# Side-chain changes in a minibinder for a Streptomyces primase/polymerase

The target is the N-terminal region of a bifunctional DNA primase/polymerase from Streptomyces.

Target sequence: MTQHHPFAVNPREDWLASSSRLPGKAHDHWYRQGRPALLPTGVIFDAVRMPAVLVHAAVGSAEPDSVAGELSKILKGPVIAETGWYYALVPPRTTETWRSPLAVVRGRGAWLTVPRVDHTKPRHSGCHWSVPVEQVGKLCDPAGAAELLQVGRERLEDSER

Starting binder sequence: DEDEDDDEIAKRQFEQDLREAEQIKKAMSSASKKTREKFRKFLKEFVENSFRKFLPYAPGLSKSQVEAAIAAIQAAVSDDDFDFAAVLAAISQ

Predicted structure:
Amino acid sequence: MTQHHPFAVNPREDWLASSSRLPGKAHDHWYRQGRPALLPTGVIFDAVRMPAVLVHAAVGSAEPDSVAGELSKILKGPVIAETGWYYALVPPRTTETWRSPLAVVRGRGAWLTVPRVDHTKPRHSGCHWSVPVEQVGKLCDPAGAAELLQVGRERLEDSER
Amino acid sequence: DEDEDDDEIAKRQFEQDLREAEQIKKAMSSASKKTREKFRKFLKEFVENSFRKFLPYAPGLSKSQVEAAIAAIQAAVSDDDFDFAAVLAAISQ
């Protein structure tokens, strides 16, 4: 009897891992090594790497649940958080149209550290899902991410007057 | 190609982090002094942490190379017009 996964099948993780030529390595990192997987960007998603300083200024809070709620409303897609950063998963080729100087978009030739889909709290690993993956293929709005960063820049400068 | 060797992937990730820190530093260069200072502290902590995460994958680095890299990170983050070339030079031996 052939066994594809010793664990429950998770189509959202299969989708994320499909960015890699070696999806089994991602599953090994998540389930055997207990750590995030390193996945290439530019294949099924790009990532907007947003400074937490700007995100928190834009939202008006650094409290994780408040930030997650606002990011979900604004970006409408999955967001990874780690110390100092939020990563909005956006469509591939966003690098070609991205114009904001306030963040770098990771596309082809770059990588993203991606936690297991059920790691939604800081205690689970070095990074976690601030806004979880809701469905296969659903990604953040790049224009929303650019506007969020600009609002954050403006609010940060205003608070310093 | 980045899938074959964890040490090579970790090195590429650190190099990417340096480039991104550089770009953000430059993007904030026109901000107020107080905002630039906040970002300087943020980027310093970010690059130091990124180097610390990379370090286990670089057992060939000598103590003096590690110290030189840390010193270069401090210099690069403190100077608005500085790039991270010295950090890469320190670890490319």

All structures and binding effects described here are computed predictions, not laboratory measurements.

## The hydrophobic patch and the arginines

The Phe39Leu and Phe84Ser variant of the binder is predicted to lose much of its affinity. Phe39, in binder helix 2, rests against a hydrophobic patch formed by target Pro51, Val53, Leu54 and Leu156. The smaller leucine makes no lasting contact, which suggests that it cannot span the patch. Position 84, in helix 4, stays off the target, though serine there could weaken the binder's fold.

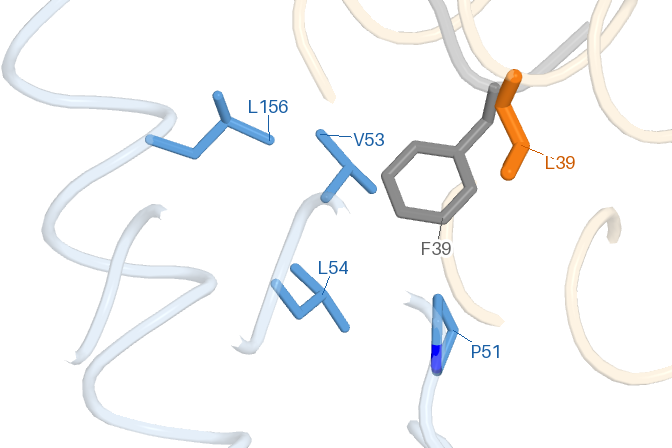
Phe39Leu beside target Pro51, Val53, Leu54 and Leu156, with the old side chain in gray, the new in orange and target residues in blue. In every panel, a dashed line is a polar contact in that particular model; the text counts only contacts that most of the models share.

It seems that Glu20Gln and Tyr57Phe, placed in the parent sequence (still the starting binder), are unfavorable to predicted binding. Glu20, in helix 1, forms salt bridges with target Arg49 and Arg106. Glutamine hydrogen-bonds to Arg49 but, being neutral, gives up those bridges, the likely cost. Neither ring at position 57, in helix 2, holds a contact.

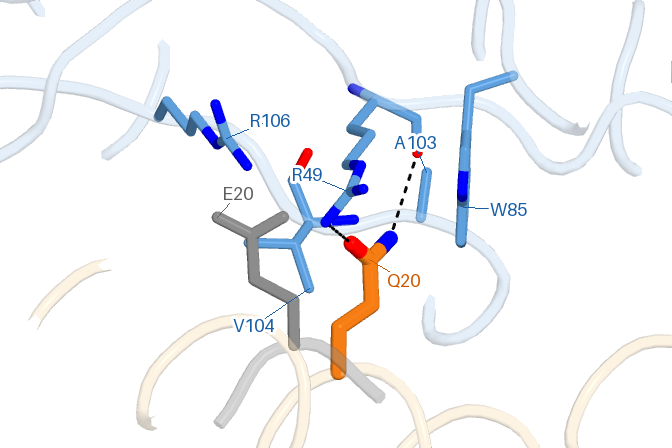
Glu20Gln among target Arg49, Trp85, Ala103, Val104 and Arg106.

The binder is next altered by Ser32Tyr and Phe39Leu. Its modelled grip is thereby greatly loosened. In the parent, the loop residue Ser32 hydrogen-bonds to target Glu157 and Phe39 covers the hydrophobic patch. The variant cannot be placed reliably on the target, so its contacts are unknown. Leu39 recurs in a poor result, but never alone.

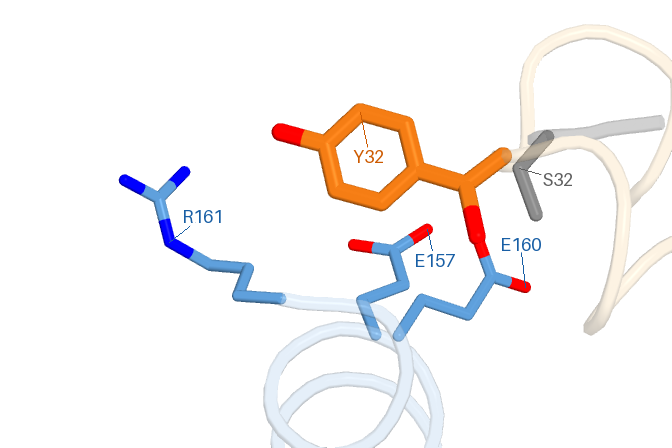
Ser32Tyr near target Glu157, Glu160 and Arg161.

## Around target Arg49 and Trp85

The Ala21Ser and Phe42Asp variant is predicted to gain a great deal of affinity. Ala21, in helix 1, has no stable contact, whereas serine's hydroxyl hydrogen-bonds to target Arg49. In helix 2, Phe42 lies against target Pro51, Val53, Gly84 and Trp85, and aspartate keeps only Gly84. The binder shifts, and its Asp17 trades a salt bridge to Arg49 for a backbone hydrogen bond. Removing the ring may permit a better seating, though neither change can be credited alone. This variant becomes the parent sequence.

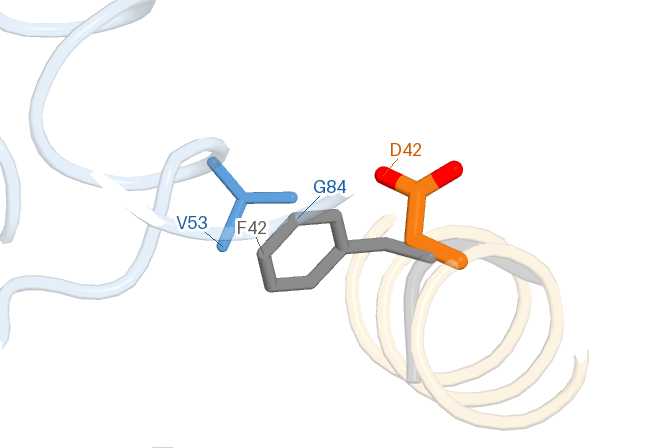
Phe42Asp near target Val53 and Gly84, with the old binder laid onto the new pose.

Ser21Ala and Val87Ile, placed in this parent sequence, seem strongly unfavorable to computed binding. Alanine loses the hydrogen bond to target Arg49 and only grazes that residue and Trp85. Position 87, in helix 4, is off the interface in both forms, so the missing hydroxyl is the likelier cause.

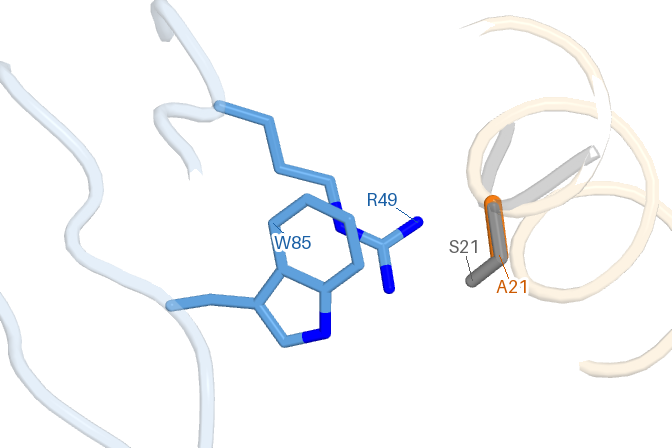
Ser21Ala beside target Arg49 and Trp85.

The binder is altered by Glu20Val and Lys38Glu, and its predicted hold is much weakened. Valine cannot replace the salt bridges to target Arg49 and Arg106, and it meets target Leu102 and Ala103 in a shifted pose. In helix 2, Lys38 leans on target Val53, while glutamate makes no firm contact. As with Gln20, the lost negative charge is a plausible culprit.

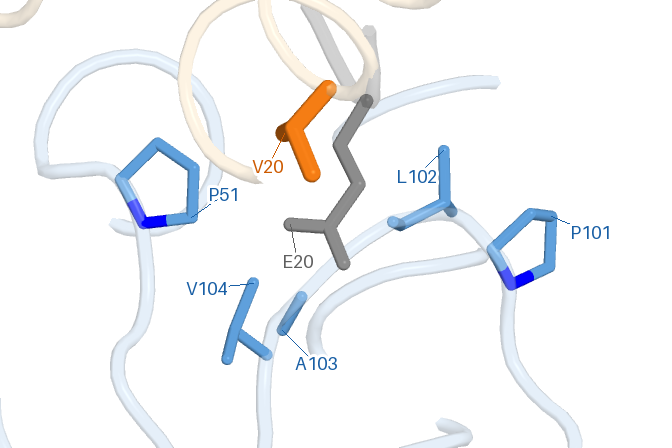
Glu20Val with target Pro51, Pro101, Leu102, Ala103 and Val104, the old binder laid onto the new pose.

The Ser21Glu and Gln23Asn variant is expected to lose affinity heavily. Glu21 replaces serine's hydrogen bond with a salt bridge to target Arg49 and touches Trp85. Nearby in helix 1, shortening Gln23 to asparagine removes its contact with target Val104. That loss may matter, or glutamate may be too bulky for serine's place. A new salt bridge does not guarantee a better design.

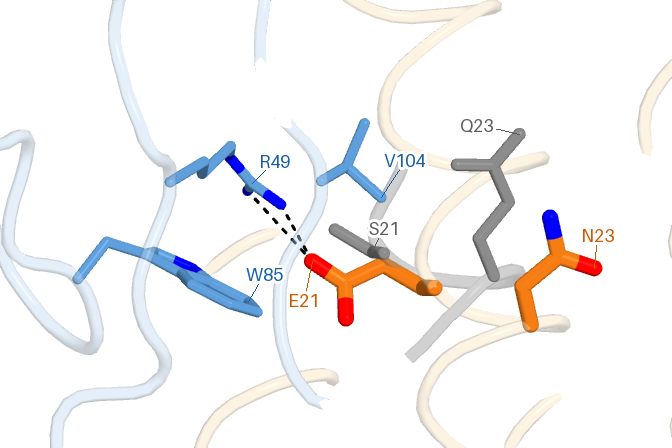
Ser21Glu and Gln23Asn with target Arg49, Trp85 and Val104.

## Along binder helix 1

Gln16Glu and Ala27Leu, placed in the parent sequence, appear highly unfavorable to modelled binding. Gln16 contacts target Arg106 and Ala110 and hydrogen-bonds to the backbone of Trp111. Glutamate, which lacks the amide hydrogen-bond donor, keeps none of this, and binder Glu20 also loses its salt bridge to Arg106. Leu27 touches target Leu102 just as alanine does, so the trouble more likely lies around position 16.

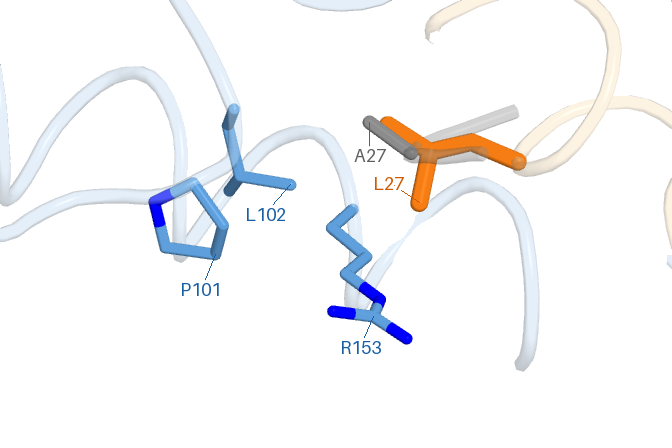
Ala27Leu near target Pro101, Leu102 and Arg153.

The binder is altered by Arg12Trp and Gln13Leu. Its computed grip stays about as it was. Arg12 only brushes target Trp111, whereas tryptophan lies against Ala110 and Trp111. Leu13 keeps glutamine's contact with target Leu38 and adds Trp111. Meanwhile, binder Gln16 and Gln23 lose contacts, perhaps cancelling the added hydrophobic packing. The parent is retained.

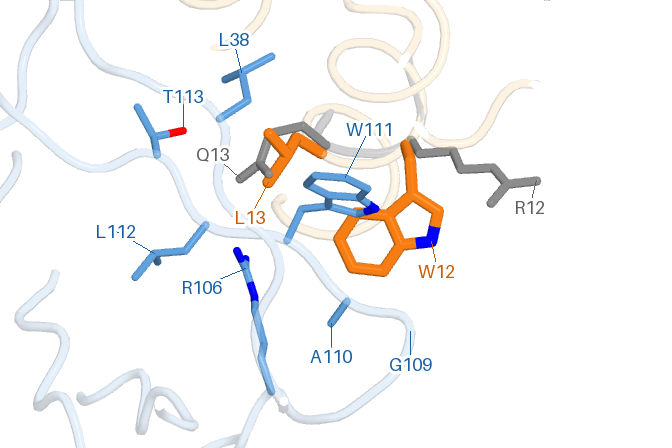
Arg12Trp and Gln13Leu with target Leu38, Arg106 and the stretch from Gly109 to Thr113.

## Around target Glu82 to Trp85

The Glu45Asp and Phe46Met variant, changed twice in helix 2, is predicted to lose affinity. Glu45 rests on target Thr83, which the shorter aspartate scarcely reaches. Phe46 contacts target Arg49, Glu82 and Trp85, while methionine meets Gly84 and Trp85. A flexible chain may fill this site less well than a flat ring.

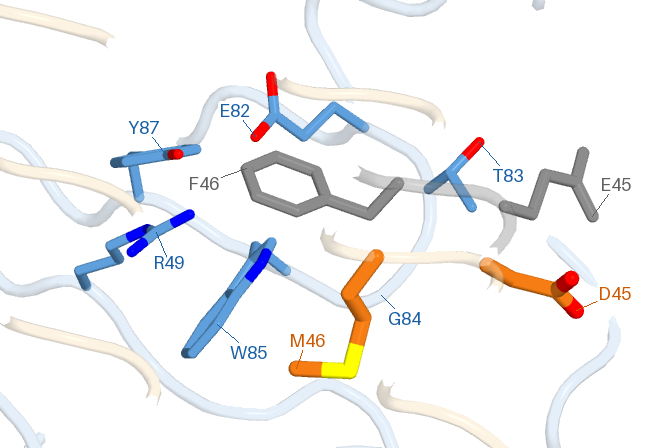
Glu45Asp and Phe46Met with target Arg49, Glu82, Thr83, Gly84, Trp85 and Tyr87.

It seems that Lys38Arg and Phe46Arg are very unfavorable to predicted binding of the parent sequence. Arg38 keeps lysine's contact with target Val53 and adds a salt bridge to Glu160. Arg46, like methionine, leaves target Arg49 and Glu82 for Gly84, keeping Trp85. Binder Ser21 also loses its hydrogen bond to Arg49. Replacing the ring with a positive charge near that arginine may outweigh the new bridge.

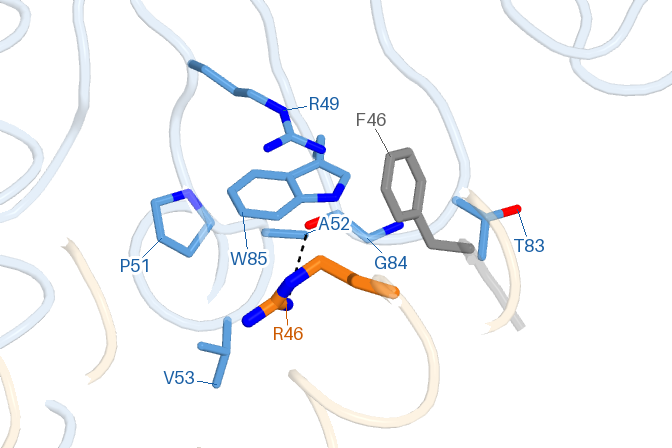
Phe46Arg with target Arg49, Pro51, Ala52, Val53, Thr83, Gly84 and Trp85.

The binder is altered by Ser21Ala and Asp42Ala, and its modelled grip is sharply loosened. Ala21 again lacks the hydrogen bond to target Arg49, and binder Asp17 loses its backbone bond to that residue. Ala42 gives up aspartate's contact with target Gly84 and only skims Trp85. Every replacement of Ser21 accompanies a large predicted loss, which argues for serine, though each comes with another change.

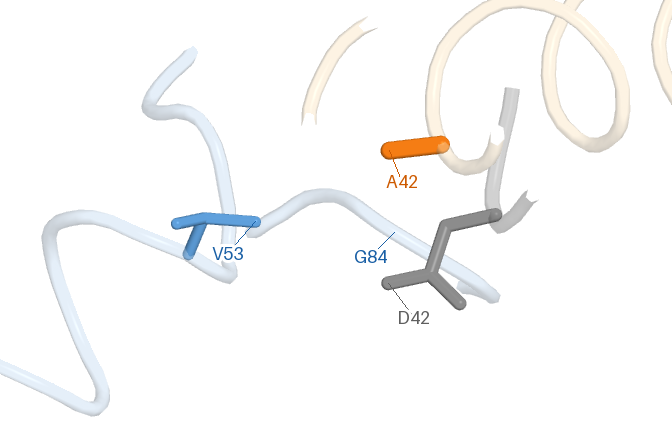
Asp42Ala near target Val53 and Gly84.

The Asp6Asn and Asn49Glu variant is expected to keep roughly the parent's affinity. Early in helix 1, Asp6 forms a salt bridge with target Lys25, while asparagine hydrogen-bonds to target His29. In helix 2, binder Asn49 hardly reaches target Thr83, and the longer glutamate hydrogen-bonds to it. These polar exchanges may each be minor or may offset one another. Neither is carried forward.

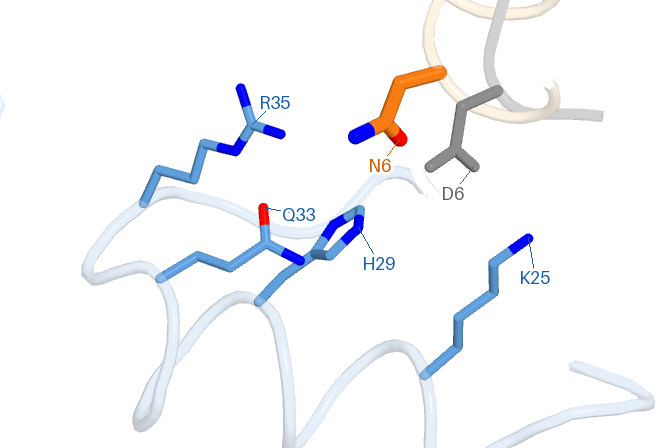
Asp6Asn near target Lys25, His29, Gln33 and Arg35.

Phe46Trp and Asn49Tyr, placed in the parent sequence, seem favorable to computed binding. Trp46 keeps phenylalanine's contact with target Trp85, trades target Arg49 for Thr83 and hydrogen-bonds to Glu82. Where binder Asn49 grazes Thr83, tyrosine lies against target Glu82, Thr83 and Gly126 and also hydrogen-bonds to Glu82. Each ring offers both a broad surface and a donor suited to a carboxylate, which probably explains their joint effect. This variant becomes the parent sequence.

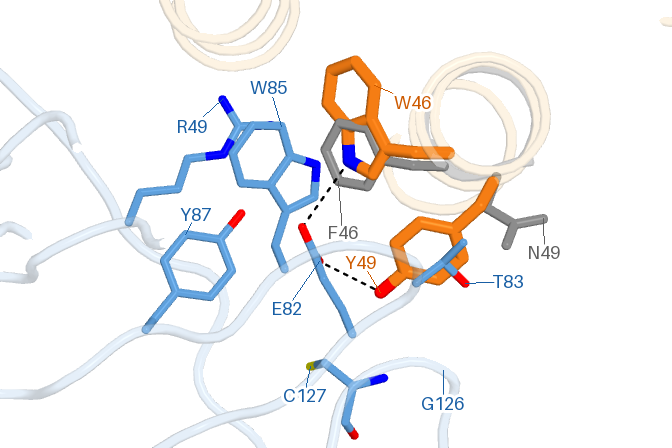
Phe46Trp and Asn49Tyr with target Arg49, Glu82, Thr83, Trp85, Tyr87, Gly126 and Cys127.

## Target Arg106 and the binder loop

The binder is altered by Asp17Ser and Ala31Met. Its predicted grip is thereby loosened. Ser17, in helix 1, keeps the backbone hydrogen bond to target Arg49 but replaces aspartate's salt bridge to Arg106 with a hydrogen bond. In the loop, Ala31 has no stable contact, while methionine reaches target Leu54 and Arg153. Binder Met28 loses Leu54, however, so the new packing may merely displace the old and leave the lost charge uncompensated. The parent stands.

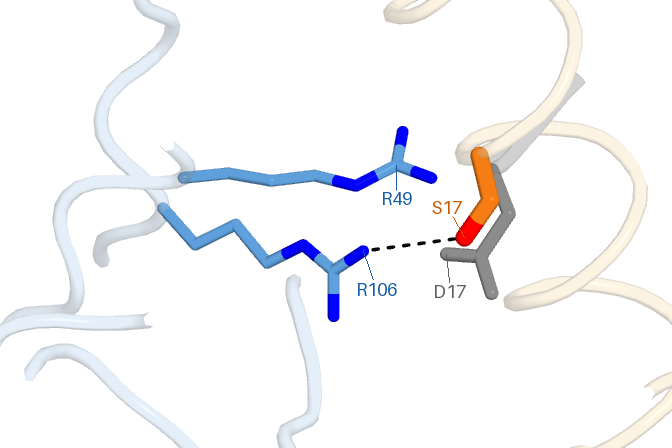
Asp17Ser beside target Arg49 and Arg106.

## What the target asks of a binder

The best design carries Ala21Ser, Phe42Asp, Phe46Trp and Asn49Tyr. It is predicted to bind far better than the starting binder, with a confidently modelled interface.

Final binder sequence: DEDEDDDEIAKRQFEQDLRESEQIKKAMSSASKKTREKFRKDLKEWVEYSFRKFLPYAPGLSKSQVEAAIAAIQAAVSDDDFDFAAVLAAISQ

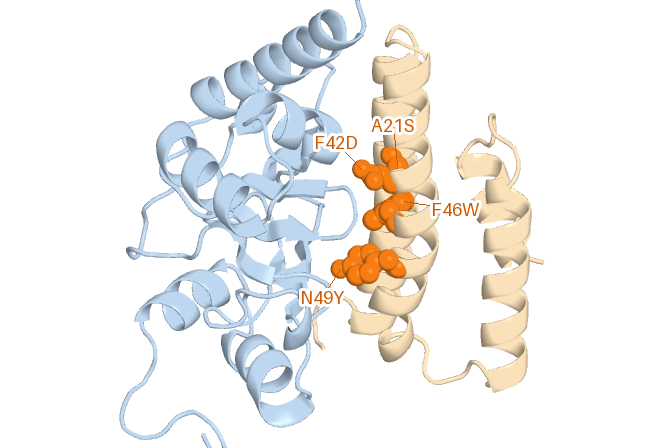
The final complex, with the target in pale blue, the binder in pale orange and side chains that differ from the start as orange spheres.

Because the changes come in pairs, preferences at single positions are inferences. In binder helix 1, the predictions favor acidic Asp17 and Glu20 facing target Arg106, with Glu20 and the small hydroxyl of Ser21 engaging target Arg49. In helix 2, they favor Phe39 on the hydrophobic patch around target Pro51 and Val53, and aspartate at 42 beside target Gly84, in combination with Ser21. At binder positions 46 and 49, they favor aromatic residues that can donate hydrogen bonds to target Glu82.

The predictions discourage neutralizing binder positions 17 or 20, replacing Ser21, shrinking Phe39, or putting methionine or arginine at 46. Glutamate at 16 and asparagine at 23 are also suspect. Binder positions 6, 12 and 13 appear more tolerant. Added salt bridges or hydrophobic contacts bring no predicted gain in several variants, so each is best judged alongside the contacts lost with it.